User: The target is the toxin component of an Actinomycetes toxin-antitoxin system, and the binder is a nanobody.

Target sequence: MQIYVLPRVHERHPDLSDEDVLTAFASVMTDARRDNDTWICIGLDGRGRNVEMVYRQLGDRVLIYHAMTPPTKKIKHEIERIRRNA

Starting design: DVQLVESGGGLVQAGGSLRLSCAASGFTVGDSWMYWGRQAPGKGREWVSDIRAGSGRTYYASSVKGRFTISRDNAKNTLYLQMNNLKPEDTALYYCVKAEVRGNVVSTVWGQGTQVTVSS

A model of the two together, with the target as the first chain:
Amino acid sequence: MQIYVLPRVHERHPDLSDEDVLTAFASVMTDARRDNDTWICIGLDGRGRNVEMVYRQLGDRVLIYHAMTPPTKKIKHEIERIRRNA
Amino acid sequence: DVQLVESGGGLVQAGGSLRLSCAASGFTVGDSWMYWGRQAPGKGREWVSDIRAGSGRTYYASSVKGRFTISRDNAKNTLYLQMNNLKPEDTALYYCVKAEVRGNVVSTVWGQGTQVTVSS
Repeated sequence: MQIYVLPRVHERHPDLSDEDVLTAFASVMTDARRDNDTWICIGLDGRGRNVEMVYRQLGDRVLIYHAMTPPTKKIKHEIERIRRNA
Repeated sequence: DVQLVESGGGLVQAGGSLRLSCAASGFTVGDSWMYWGRQAPGKGREWVSDIRAGSGRTYYASSVKGRFTISRDNAKNTLYLQMNNLKPEDTALYYCVKAEVRGNVVSTVWGQGTQVTVSS
């Protein structure tokens, strides 16, 4: 699966490299589908940090357009709520 | 080819212990980033614990820290998860996973899973 991390992720969060985000995506701890092609998830990077991510699935590709650490309470609650109603 | 076969699941009473095994073939466990995930009925998949390639540094989900221990035996090419003080919320299908990040490509290989059921 090819993963594309938008440059703005690094610009907004300079402490998150492509490798940090890709590692976190490979170890997704929790996830939820927000709408048709939009997903939210939390993974663990190579430094042991929990990383929240928002991505779109576009066929066989994934576009990550938001990532930050630590995860917000808002995204944790949103994931939990979506999973409860699924 | 890479294959992962989990075993050691079963029915156990709360407070009990189980040891899960993941027999690996087609690669060397000690050279790979590996983790245990789980999926409870009606819920999404959840990362439980991982062990990093080479160094063997380990990480745990907060819900299992202090109760679960991930380890490997490179001579047997096998990954383990020792689960102590089991709780009903630990009931799930447990998966062994091999993860790899190469460039912008993420790949994972999953086993079929082994069922753990914890009764009160």

How does this design sit on the target?

Reply: Every structure and outcome here is a computed prediction, with no measurement behind it. Numbering runs sequentially along each chain, without an antibody scheme.

In the binder's CDR3, N104 and V106 form backbone-to-backbone hydrogen bonds with target strand residues I3 and M1, respectively. V106 also rests against target I3, L22 and A26, while binder V101 meets L22. In CDR1, W33 covers target T23, A26 and S27, and Y35 touches S27 and bonds to A26's backbone.

Binder W47 lies against target M29 and L44, and binder Y59 against L44 and G48. Binder R52 bonds to target D45's backbone, and the backbone of binder R45 to target R83.

User: Binder V106 sits against target I3, L22 and A26. Does V106L give the target a stronger partner?

Reply: No, a weaker one is predicted, so valine stays. The variant cannot be placed reliably, though one possibility is that leucine is too long for this spot.

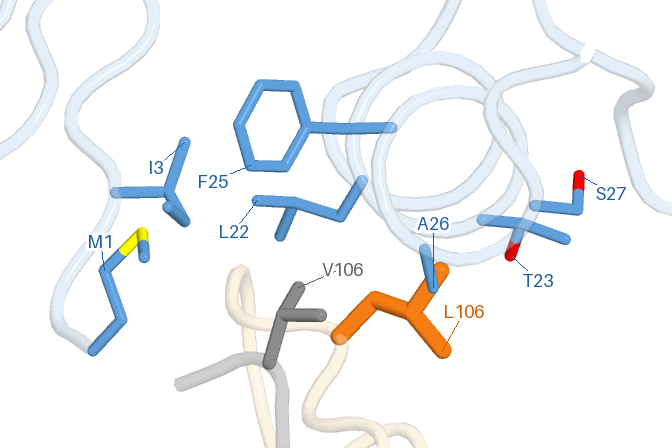
V106L overlaid on the earlier pose near target M1, I3, L22 and A26, with the old side chain gray, the new one orange and the target blue. The close-ups each come from a single predicted structure, whose polar contacts are dashed; the description keeps to bonds found in a majority of the models.

User: Binder W33 covers target T23, A26 and S27, while binder T108 grazes A26. How would W33M with T108R fare?

Reply: Likely far better, and this becomes the best design so far. M33 keeps contact with A26 and S27, and R108 bonds to target F25's backbone. Binder D50 gains a bond to S27, binder R52 meets target L44, and binder A99 meets A26, although Y35 loses its bond and packing. A slimmer residue at 33 may let its neighbours settle closer, but neither mutation can be credited alone.

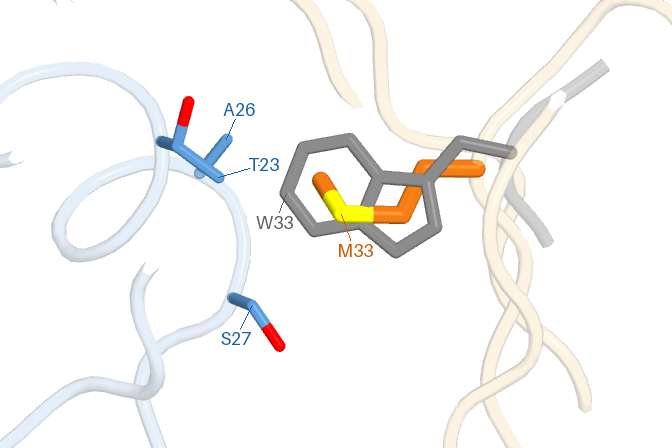
W33M beside target T23, A26 and S27.

User: Binder M33 touches target A26 and S27, and binder D50 bonds to S27 and touches L44. What does M33L with D50Y do to affinity?

Reply: It sharply reduces predicted affinity, so neither is kept. L33 has no stable contact. Y50 bonds to target D45's backbone, while binder R52 loses its hold on L44 and D45, suggesting that tyrosine displaces it.

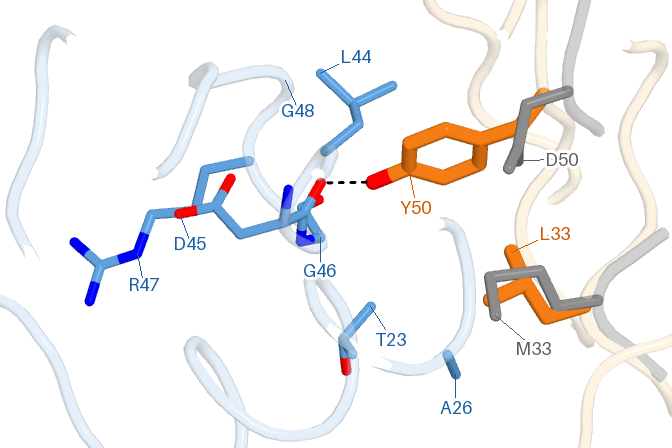
D50Y and M33L with target T23, A26, L44 and D45.

User: Is D50R alone, replacing that partner of target S27, a neutral change?

Reply: No, it is predicted to be very detrimental, and D50 stays. The S27 bond disappears, and R50 takes over the target L44 and D45 backbone contacts from binder R52. The two arginines probably compete for one site.

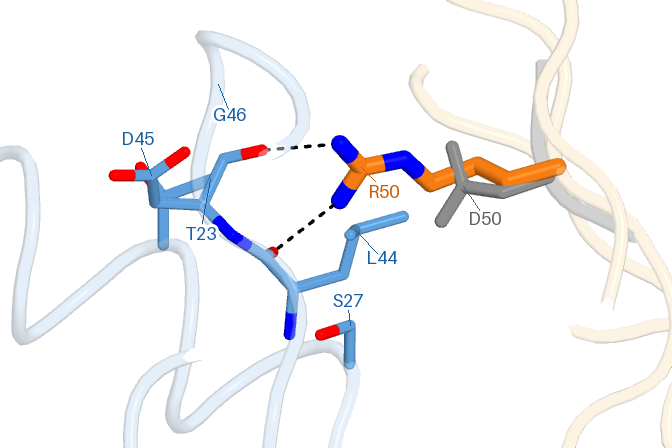
D50R near target S27, L44 and D45.

User: Binder R52 bonds to the target backbone at L44 and D45, and binder R108 at F25. How does binding shift with R52Y and R108L?

Reply: Predicted binding shifts far downward, so both arginines remain. No dependable pose emerges. Neither replacement offers arginine's long reach and multiple hydrogen-bond donors, but their effects cannot be separated.

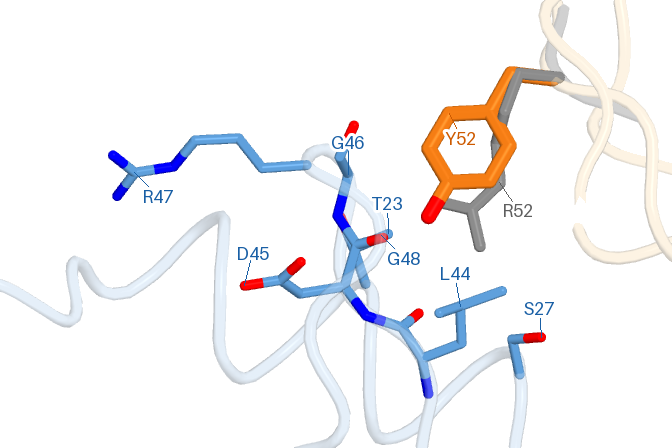
R52Y overlaid on the earlier pose near target L44, D45 and G46.

User: Binder G103 grazes target L22, and binder V105 grazes target M1 and Q2. Does G103A with V105Y improve complementarity?

Reply: No, modelled binding worsens, and both are dropped. Y105 lies against M1 and Q2 and bonds to M1's backbone, but binder N104 loses a bond to target I3. Either mutation might distort the loop enough to outweigh the added contacts.

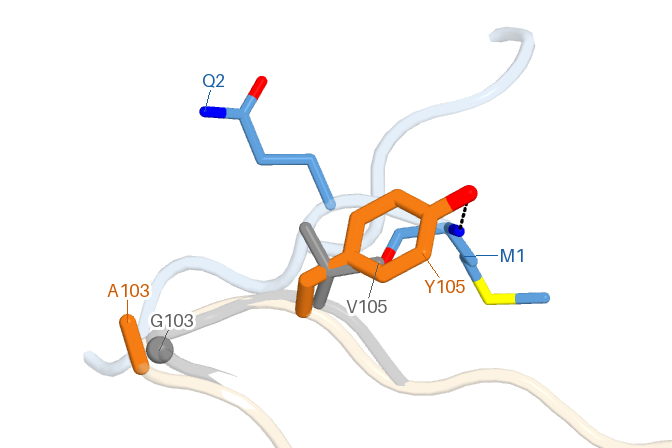
V105Y and G103A with target M1 and Q2.

User: Binder Y59 rests on target L44 and G48. Does Y59W make a stronger partner?

Reply: Yes, a stronger one is predicted, and W59 joins M33 and R108 in the best design so far. It touches the same residues, while M33 eases away from target S27. The broader ring plausibly covers the leucine and the exposed backbone at glycine more fully.

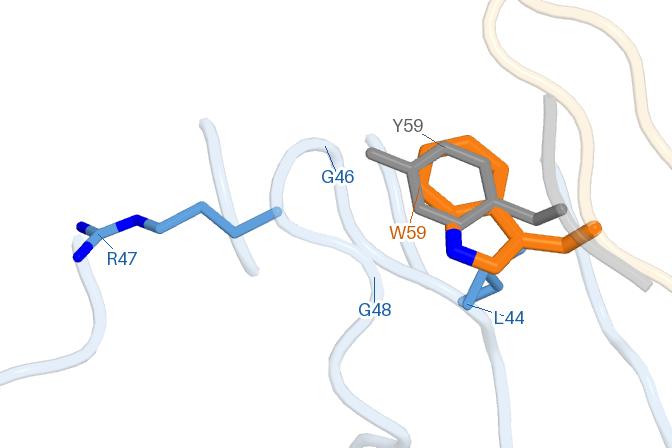
Y59W beside target L44 and G48.

User: Binder D50 bonds to target S27, and binder R52 to target L44 and D45. How would D50R with R52K fare?

Reply: Likely worse, so neither is adopted. R50 touches L44 and bonds to D45's backbone, but K52 only brushes target G46, and binder R45 loses its bond to target R83. Moving the arginine seems an incomplete substitute for the original pair.

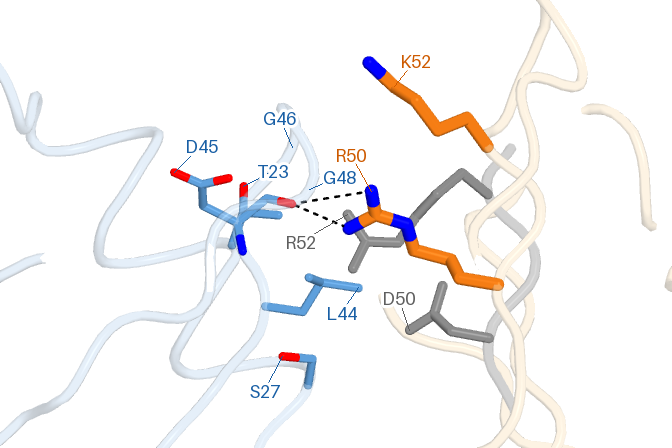
D50R and R52K near target S27, L44, D45 and G46.

User: Binder N104 bonds to target I3's backbone. What does N104Y do to affinity?

Reply: It leaves predicted affinity about the same, and N104 stays. Y104 keeps the backbone pairing, loses the other I3 bond, bonds to target Q2 and D18, and touches L22. The pairing may matter more here than the side chain.

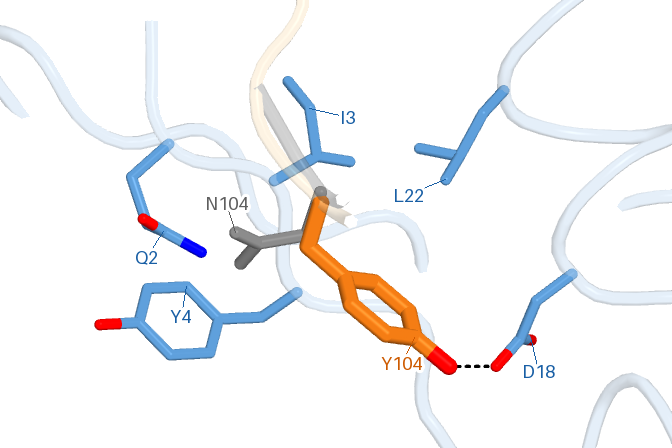
N104Y with target Q2, I3, D18 and L22.

User: Binder M33 now only skims target T23, A26 and S27, and binder Y35 skims the latter two. Is M33R with Y35T neutral?

Reply: No, the pair is predicted to be detrimental and is set aside. R33 bonds to S27 and target L44's backbone, while T35 hardly reaches S27. Binder W47 and R52 lose their L44 contacts, so another arginine may again be intruding on R52's site.

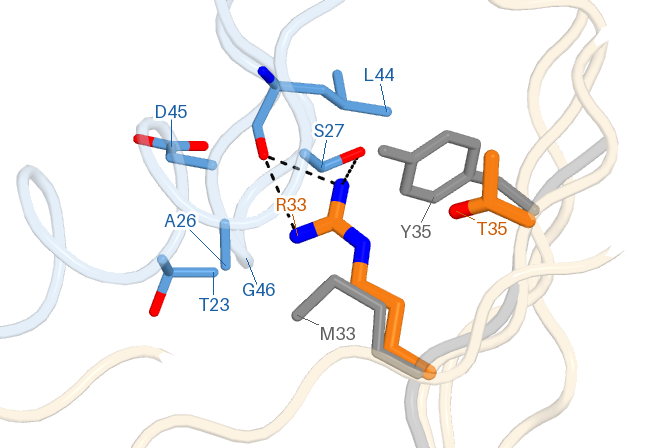
M33R and Y35T near target A26, S27 and L44.

User: Given M33's light contact with target T23, A26 and S27, how does binding shift with M33Y?

Reply: Steeply downward in the prediction, so methionine stays. There is no trustworthy pose to inspect, but a rigid ring may fit poorly here, consistent with the earlier gain when W33 was among the residues replaced.

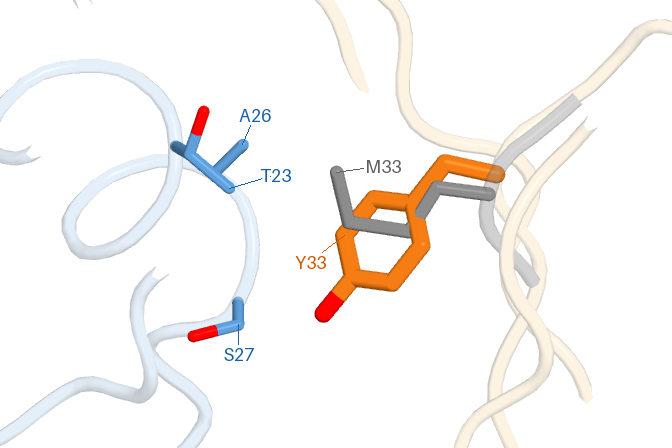
M33Y beside target T23, A26 and S27.

User: Binder G103 brushes target L22, and binder R108 bonds to target F25's backbone. Does G103Y with R108Y improve the fit?

Reply: No, computed binding worsens greatly, and both are discarded. The binder's placement becomes uncertain. Losing glycine's flexibility, arginine's bond or both could be responsible.

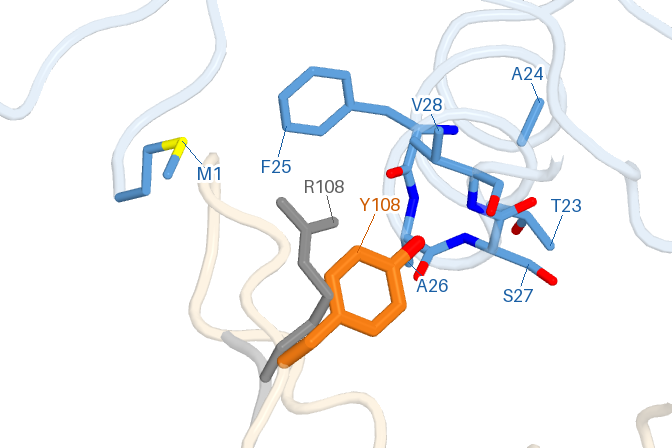
R108Y overlaid on the earlier pose near target F25, A26 and S27.

User: Binder Y35 skims target A26 and S27, while binder R52 holds target L44 and D45. Does Y35H with R52T make a stronger partner?

Reply: No, a far weaker one is predicted, and neither carries forward. No clear pose is found. Threonine is probably too short for R52's bonds, though Y35H may contribute too.

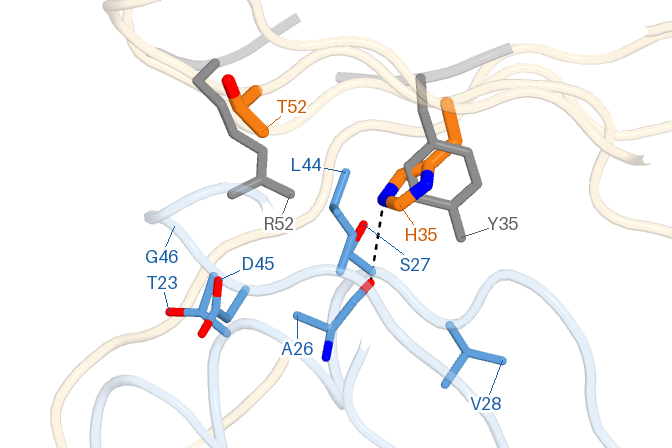
R52T and Y35H with target A26, S27, L44 and D45.

User: Binder A99 sits against target A26. How would A99R fare?

Reply: Likely far worse, so alanine stays. The binder adopts a different pose, with R99 just brushing target Q57. The original arrangement apparently has room for a methyl group but not a long, charged side chain.

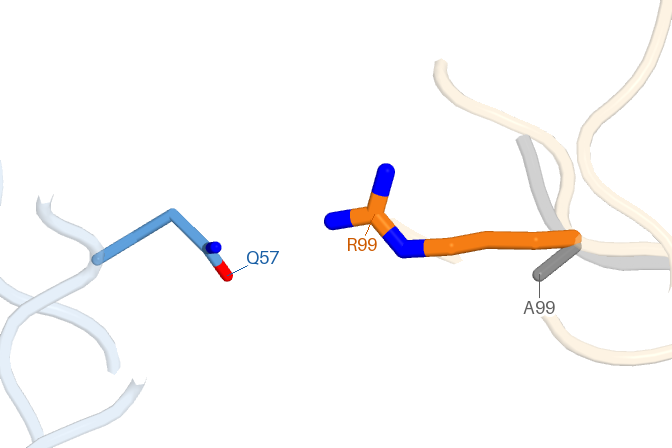
A99R near target Q57, with the old binder overlaid on the new pose.

User: Binder V101 touches target L22. What does V101I do to affinity?

Reply: Expected affinity is about unchanged, and V101 remains. I101 reaches target T23 and A26 as well as L22, so this helix surface seems to accept the extra carbon without rewarding it.

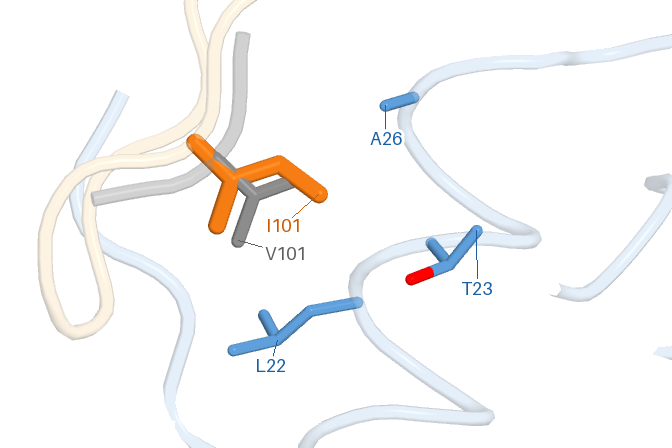
V101I against target L22, T23 and A26.

User: Binder W59 covers target L44 and G48. Is W59I neutral?

Reply: No, it is predicted to be highly detrimental, and tryptophan stays. I59 keeps L44 but loses G48, and binder D50 slips off L44. New bonds from binder R57 and R108 to the target backbone apparently cannot replace a broad, flat ring.

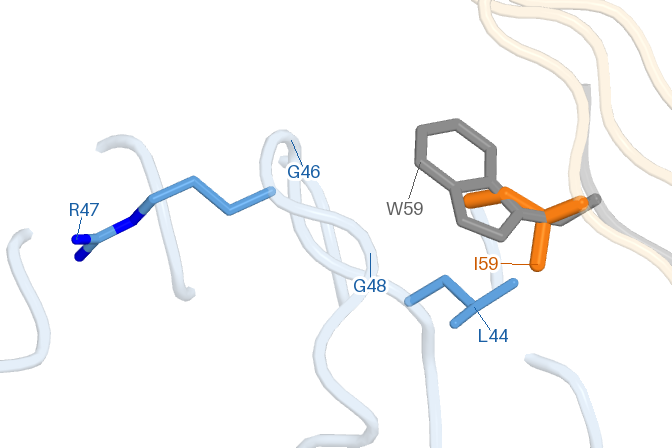
W59I beside target L44, R47 and G48.

User: Binder D50 bonds to target S27, and binder R52 to the backbone of target L44 and D45. How does binding shift with D50L and R52N?

Reply: Predicted binding falls a long way, so the original pair remains. L50 still touches L44, but N52 makes no lasting contact. Losing the hydrogen bonds from both positions is the likely cost.

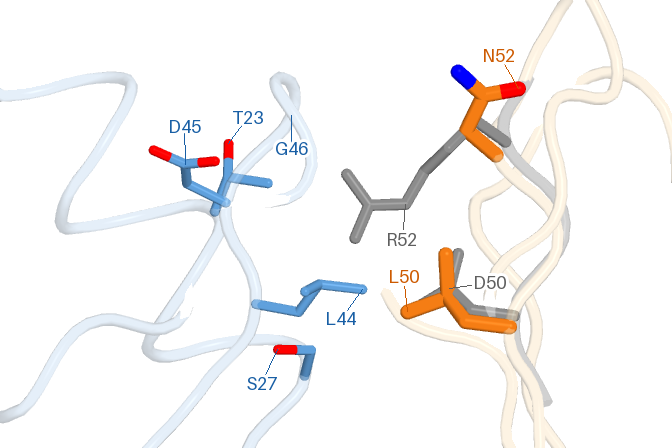
R52N and D50L near target S27, L44 and D45.

User: Binder R52 holds target L44 and D45, and binder W59 spans target L44 and G48. Does R52L with W59Y improve complementarity?

Reply: No, modelled binding is much worse, and neither is kept. Both new residues touch only L44. Tyrosine reverses an earlier gain, and leucine's side chain cannot donate hydrogen bonds, so both probably contribute.

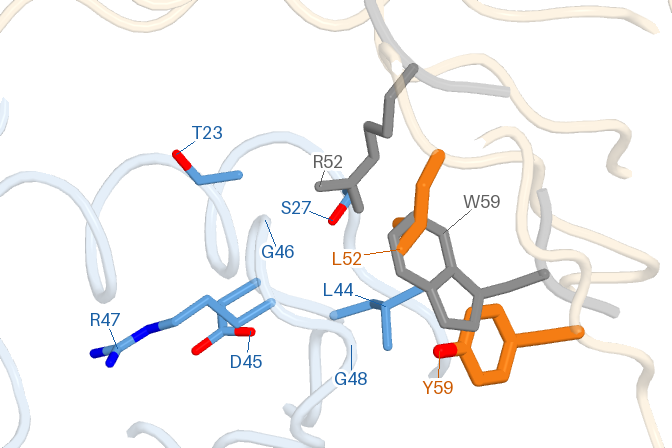
R52L and W59Y with target L44, D45 and G48.

User: Which design is best overall?

Reply: The one carrying W33M, T108R and Y59W. It is predicted to bind far better than the start, with moderate confidence in its interface.

Final design: DVQLVESGGGLVQAGGSLRLSCAASGFTVGDSMMYWGRQAPGKGREWVSDIRAGSGRTWYASSVKGRFTISRDNAKNTLYLQMNNLKPEDTALYYCVKAEVRGNVVSRVWGQGTQVTVSS

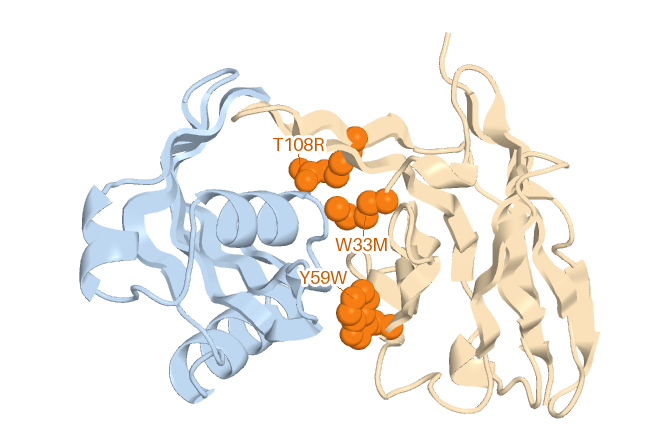
The final complex, with the target pale blue, the binder pale orange and the side chains from W33M, Y59W and T108R as orange spheres.

User: What does this target want from a binder?

Reply: The predictions favor hydrogen bonds to the target's backbone, surrounded by closely fitted nonpolar contacts. Around target L44, that means binder W47, a broad aromatic at 59 reaching target G48, aspartate at 50 bonding to target S27, and arginine at 52 bonding to target L44 and D45. Arginine at 108 adds a bond to target F25. Every replacement of either arginine fared worse, though always alongside another mutation.

In CDR3, they favor backbone pairing from 104 and 106 to target I3 and M1, with valine at 106 and a small residue at 99. Positions 101 and 104 allow some variation, and flexible methionine suits 33.

They disfavor a ring at 33, added bulk at 99 or 106, and large residues at 33 or 50 that compete with R52. Extra contacts are not enough when they come at the expense of the existing hydrogen bonds.